The target is a phage regulatory CII family protein from Pseudomonas, possibly a single domain of it: MSRMDLLPDAGQVLSLRQALYRAGRDYKGGVTALAHDMVLENDALQKKLKLDEERRWLNPDELEDVIRLTGSPLLLDAFMRPAAAVWYKPEPVAATQDA

The binder we start from is this nanobody: QVQLVESGGGLVQAGGSLRLSCAASGFTVELEATHWYRQAPGKEREWVAAISRYSGRTHYADSVKGRFTISRDNAKNTVYLQMNSLKPEDTAVYYCNVLLLVGPGPLPRYWGQGTQVTVSA

The nanobody sits across two helical stretches of the target, one carrying H36 and D37, the other D61, D65, R68 and L69. The target's V39, L40 and E41 form a loop just after the first. Numbering is sequential along each chain, with no antibody scheme. Swaps are always in the nanobody, and the partners I name for them are the target's. Every structure and every change in binding here is computed, not measured. Each mutant is built on the incumbent, the best design so far.

We begin with A50Y/R57N, both in CDR2. A50 rests against V39, while R57 hydrogen-bonds to the backbone of M38 and V39 and leans on L40. Predicted recognition of the target is poorer, so the starting design stays. The mutant has no reliable placement to inspect. Tyrosine may be too bulky, or asparagine too short.

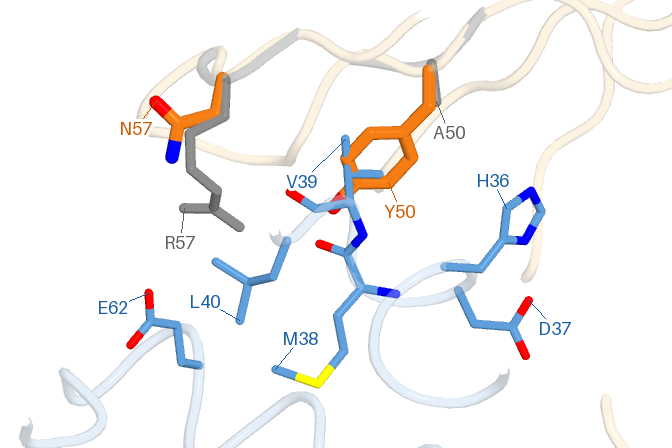
A50Y/R57N laid onto the earlier pose near the target's H36 to L40, with old side chains gray, new ones orange and target residues blue. The close-ups each come from a single predicted structure, whose polar contacts are dashed; the text goes by what most predictions agree on, which may be fewer bonds.

Now take R53I/R57N, which again replaces the arginine at the target's loop. R53 bonds to the backbone of D61 and forms salt bridges with E64 and D65, though it lies near the like-charged R68. Versus the incumbent, this is probably the weaker binder. Again the placement is uncertain. Removing two positive charges beside an acidic helix is a plausible cause.

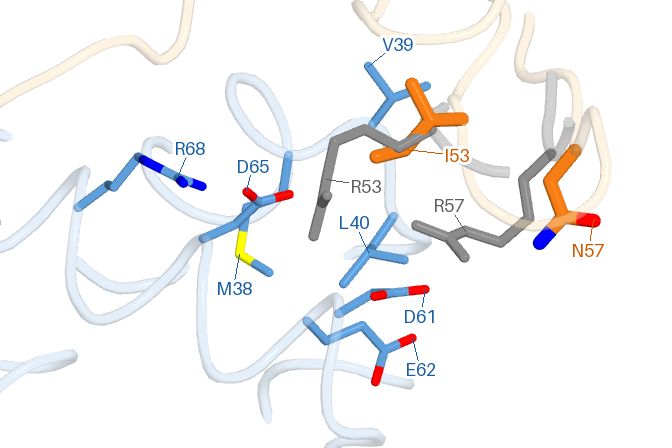
R53I/R57N with the target's M38, V39, L40, D61 and D65.

In H59M/G103S, the histidine lies along V39, L40 and E41, and the CDR3 glycine has no lasting partner. The pair produces a predicted gain in binding and becomes the incumbent. M59 covers the same residues, and S103 stays clear. Flexible, nonpolar methionine may fit the loop more snugly, but the contacts don't tell us which swap helps.

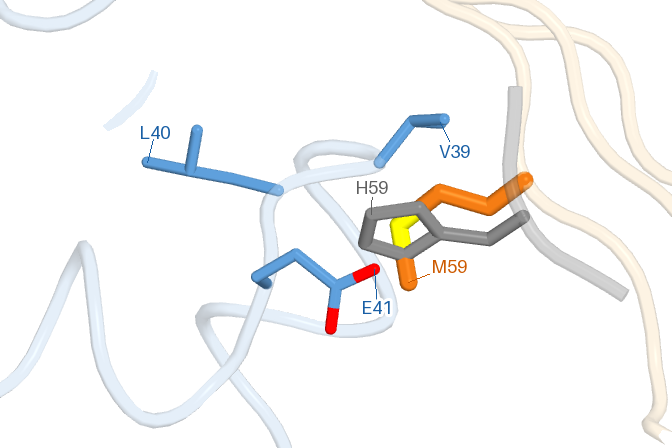
H59M beside the target's V39, L40 and E41.

L31I/L99I moves the branch point of two leucines. L31, in CDR1, grazes R68, and L99, in CDR3, touches D37 and L69. The modelled effect on engagement is an improvement, and we carry both forward. I31 has no stable contact, I99 keeps only D37, and the nanobody shifts. Its E32 now reaches L69 and its Y54 meets R68, while its R53 lets go of the acidic helix. The benefit may come from this reseating as a whole.

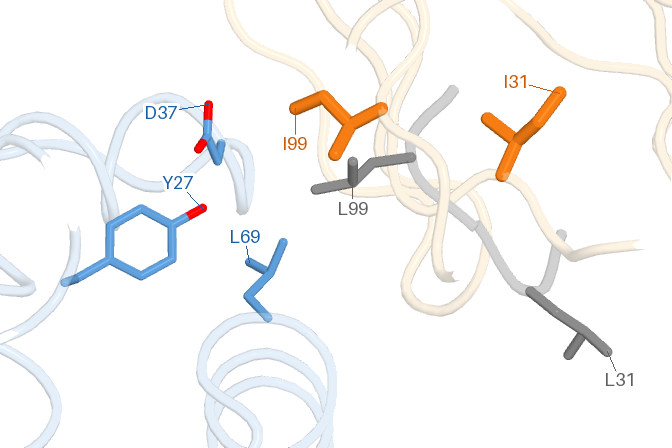
L31I/L99I with the target's Y27, D37 and L69.

E32F/I99L restores the leucine that faced D37 and changes a CDR1 glutamate. E32 forms a salt bridge with R68 and touches L69, although it sits near the like-charged D65. Recognition is predicted to be poorer. F32 lies against R68, L99 still meets D37, and the pose moves, breaking the hydrogen bond from the nanobody's Y37 to the target's H36. A ring may be a poor substitute for the charge pair.

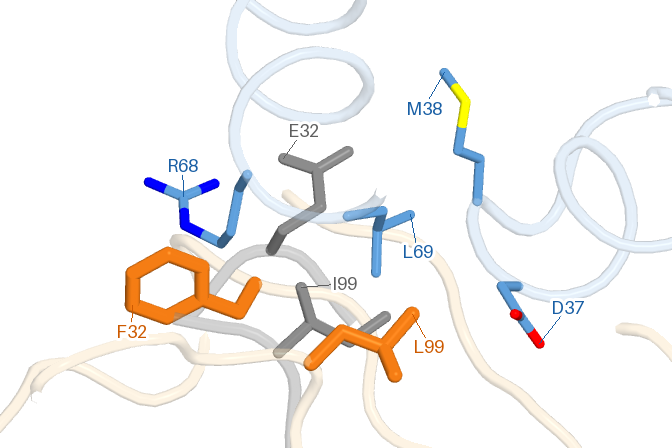
E32F/I99L by the target's D37, R68 and L69, with the old binder laid onto the new pose.

Consider T28V/R57H. T28 brushes T96 and Q97 in the target's tail. R57 holds the backbone of M38 and V39 and, in this incumbent, pairs with D65. The mutant is probably the weaker binder. V28 drifts clear, and H57 touches V39 and L40 and bonds to E62, but loses the backbone bonds and the salt bridge. Histidine seems to lack the necessary reach and charge.

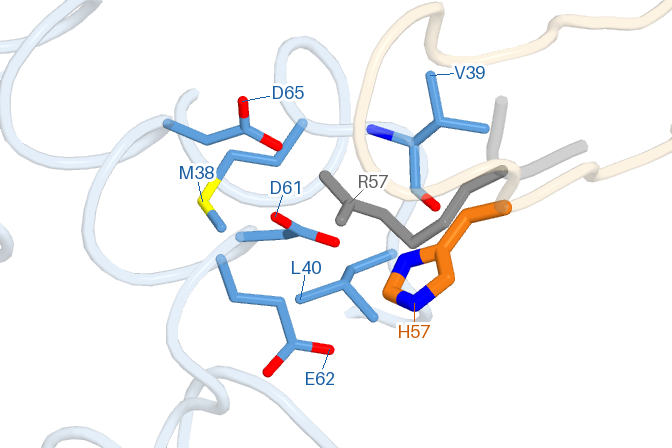
R57H with the target's M38, V39, L40, E62 and D65.

With V29T/A50I, we change a valine that has no regular partner and the alanine against V39. Together they produce a large predicted loss in binding, and no dependable pose emerges. Both larger residues at position 50 have now come with that uncertainty, which suggests a tight space, though neither was tried alone.

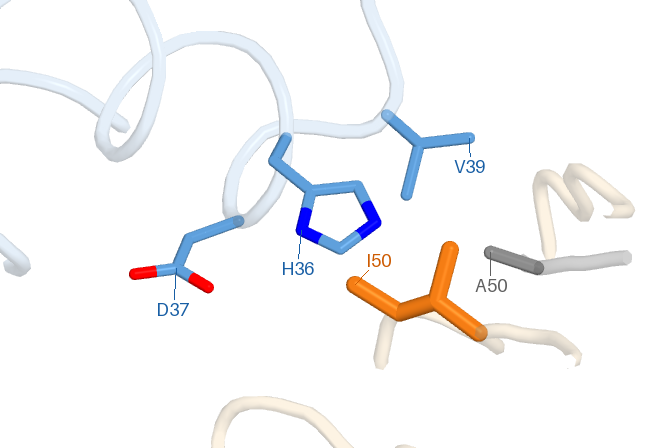
A50I near the target's H36, D37 and V39.

S55P/M59A alters a serine touching D61 and the methionine lying along the target's loop. Computed engagement is sharply reduced. P55 leaves D61, A59 reaches only V39, and the nanobody's E32 loses its salt bridge to R68. Alanine probably leaves too much of the loop uncovered, and proline may distort CDR2.

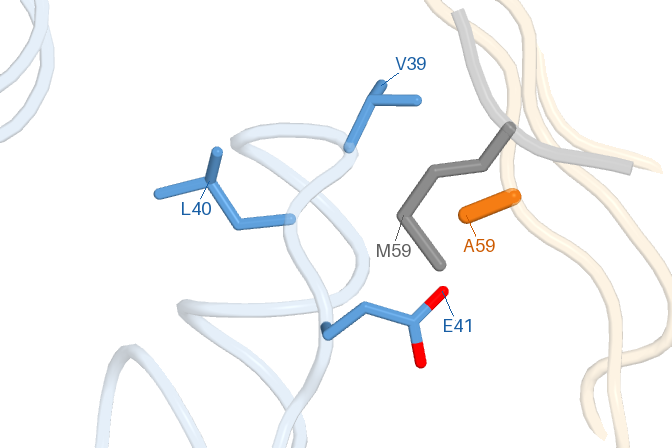
M59A beside the target's V39, L40 and E41.

E32F/I51M revisits the glutamate paired with R68, along with an isoleucine that only skims V39. Predicted recognition is poorer. M51 is just as marginal, F32 lies against R68, and the pose shifts much as it did with E32F/I99L. That repetition points toward the shared swap at position 32.

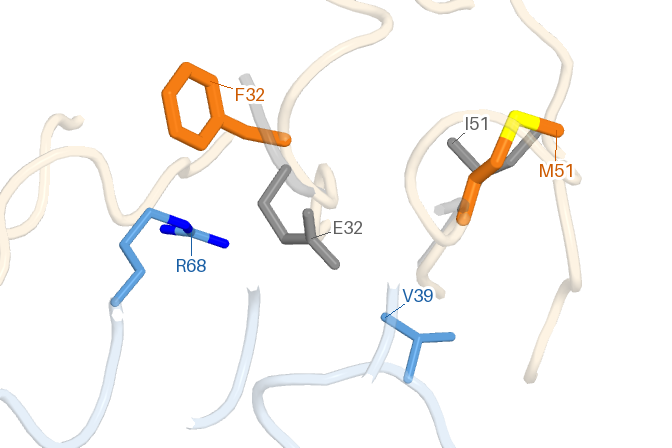
E32F/I51M by the target's V39 and R68, with the old binder laid onto the new pose.

In H35Q/M59I, the nanobody's H35 rests on the target's H36, and M59 spans V39 to E41. Versus the incumbent, we expect a weaker binder. Q35 bonds to D37 instead, and I59 keeps the loop and adds H36. Yet the nanobody's Y37 loses its bond to H36, so the new contacts may not repay what is disturbed around that histidine.

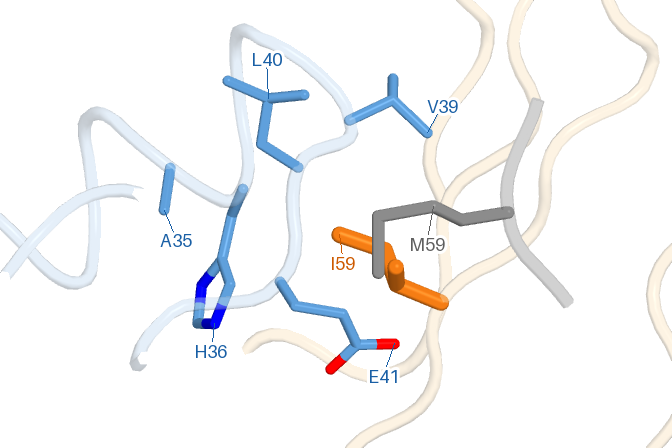
M59I with the target's H36, V39, L40 and E41.

Y54F/L101Y changes two residues that both lie against R68, one from CDR2 and one from CDR3. The pair produces a predicted gain in binding and gives us a new incumbent. F54 moves toward D61, Y101 stays on R68, and the nanobody's E30 and R53 form salt bridges with R68 and E64 respectively. An aromatic face suits arginine's flat, charged tip, which could favor Y101, but we can't separate the swaps.

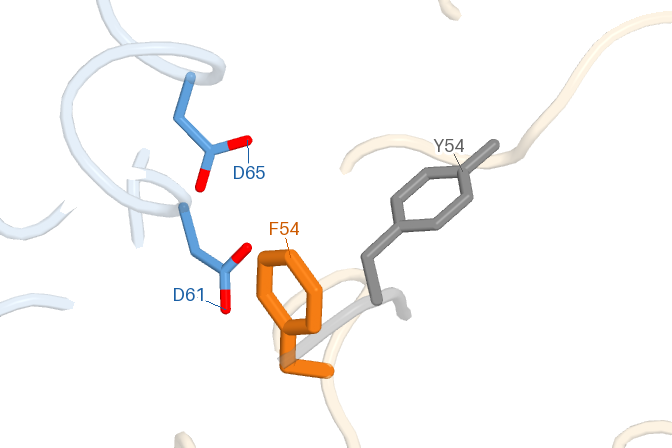
Y54F near the target's D61 and D65, with the old binder laid onto the new pose.

S52N is a lone swap, at a CDR2 serine that touches V39. Modelled engagement improves, and we keep it. N52 retains V39 and hydrogen-bonds to both the M38 backbone and D65. The nanobody's F54 also returns to R68, although the salt bridges just gained disappear. The amide seems long enough to link the two halves of the site.

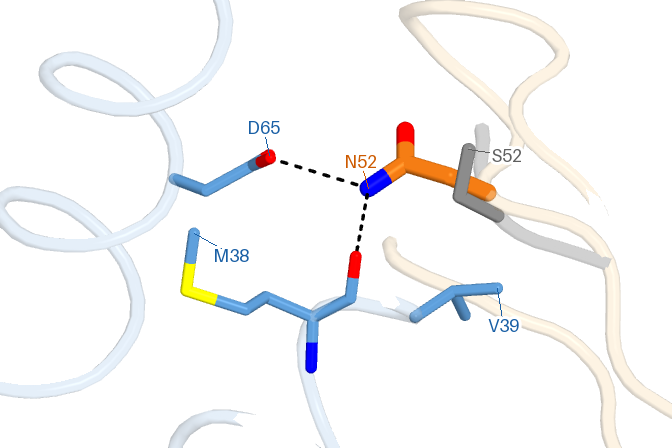
S52N with the target's M38, V39 and D65.

E32H/R57A replaces the glutamate paired with R68 and the arginine that grips the loop backbone and D65. Recognition is predicted to be far poorer. H32 only grazes R68, A57 hardly reaches V39, and the pose shifts. Losing both charged anchors at once likely explains the size of the drop.

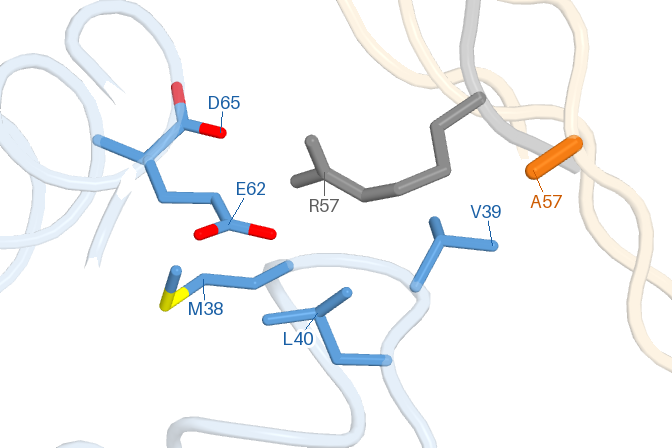
R57A near the target's M38, V39, L40 and D65.

Now for E32R/Y101S, where both old side chains engage R68. This is probably a much weaker binder than the incumbent. R32 gains a salt bridge with D65 but puts a positive charge beside R68, which S101 scarcely touches. Pairing with the aspartate apparently can't offset the repulsion and the missing ring.

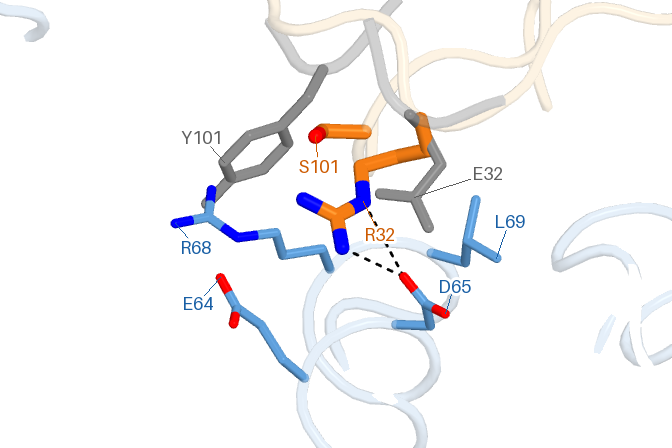
E32R/Y101S with the target's E64, D65, R68 and L69.

N52G removes the side chain that links M38 and D65 and touches V39. It produces a predicted loss in binding. Glycine makes neither hydrogen bond and only brushes V39. With nothing else swapped, this supports a real role for the amide in the model, though added backbone flexibility may contribute.

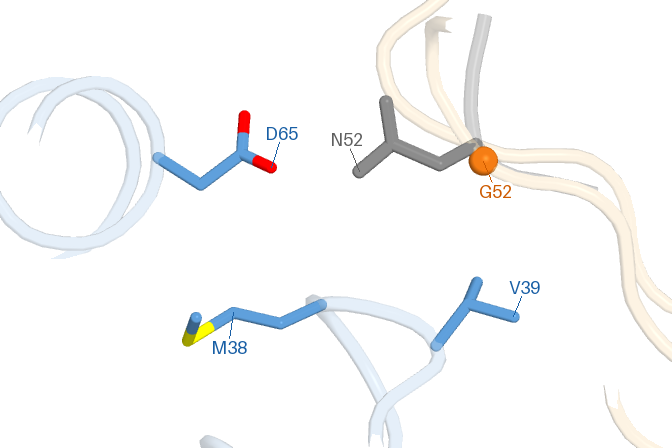
N52G with the target's M38, V39 and D65.

N52V/G105D changes that same asparagine and a CDR3 glycine whose backbone bonds to the backbone of R68. Computed engagement is greatly reduced. V52 keeps V39 but has no polar group for M38 or D65, and D105 loses the backbone bond. The CDR3 loop may need a shape that glycine adopts more easily.

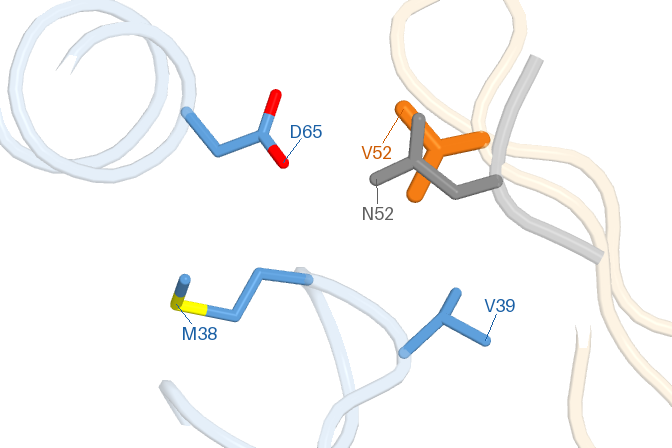
N52V with the target's M38, V39 and D65.

In I51Y/S55E, the isoleucine skims V39 and the serine touches D61. Predicted recognition is much poorer. Y51 gains nothing at V39, E55 has no lasting partner, and the nanobody's F54 leaves R68. Glutamate may be repelled by D61, or tyrosine may disturb the nanobody's own packing.

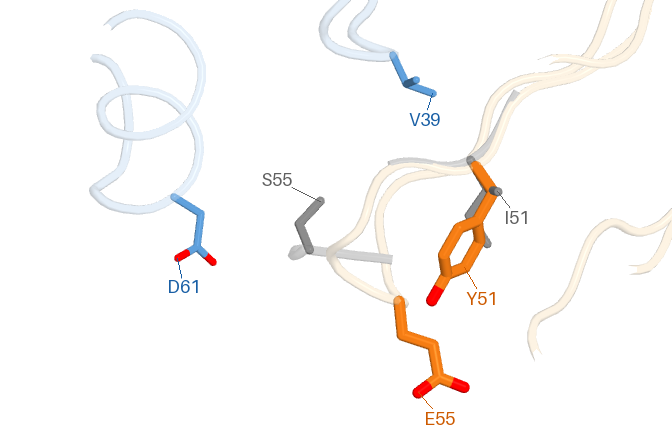
I51Y/S55E near the target's V39 and D61.

G26Q/P106I changes a CDR1 glycine, backbone-bonded to Q97, and a CDR3 proline that grazes L69 and T70. It is probably about as good a binder as the incumbent, which stays. Neither new residue holds the target, and the nanobody's Q1 and T28 lose their bonds to the target's tail. Those tail contacts seem to count for little.

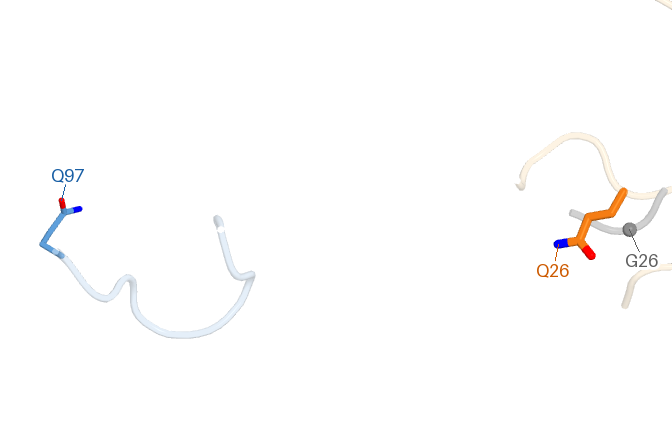
G26Q beside the target's Q97.

The best design overall carries L31I/S52N/Y54F/H59M/L99I/L101Y/G103S. It has a confidently modelled interface and is predicted to bind far better than the starting nanobody: QVQLVESGGGLVQAGGSLRLSCAASGFTVEIEATHWYRQAPGKEREWVAAINRFSGRTMYADSVKGRFTISRDNAKNTVYLQMNSLKPEDTAVYYCNVILYVSPGPLPRYWGQGTQVTVSA

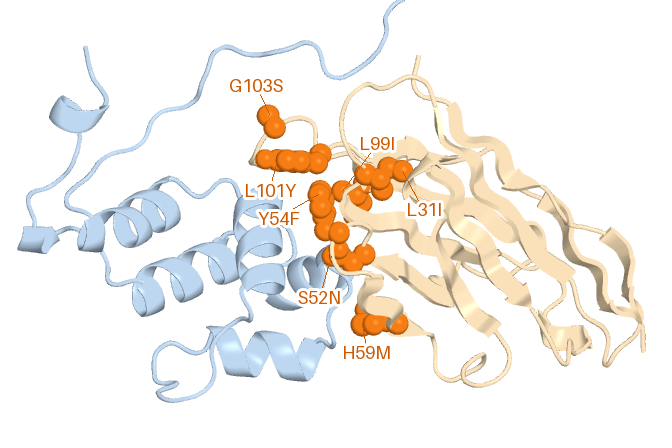
The final complex, with the target pale blue, the binder pale orange and side chains that differ from the start as orange spheres.

So what does this target want? The predictions favor a CDR2 that ties the target's V39 loop to its D65, using the amide of N52 and the long, positive side chain of R57. They favor a small residue at binder position 50 and a flexible, nonpolar one such as methionine at 59. Around the target's R68, they favor an acid at binder position 32, aromatic rings at 54 and 101, and glycine at 105. At the first helix, the binder's H35, Y37 and W47 surround the target's H36, while its I99 and R109 meet D37.

The predictions argue against shortening R57, removing the amide at 52, neutralizing or reversing E32, adding bulk at 50, and putting proline or an acid at 55. Contacts with the target's tail look expendable. Only position 52 was tested by itself, so the other preferences are inferences from paired swaps or from the modelled contacts.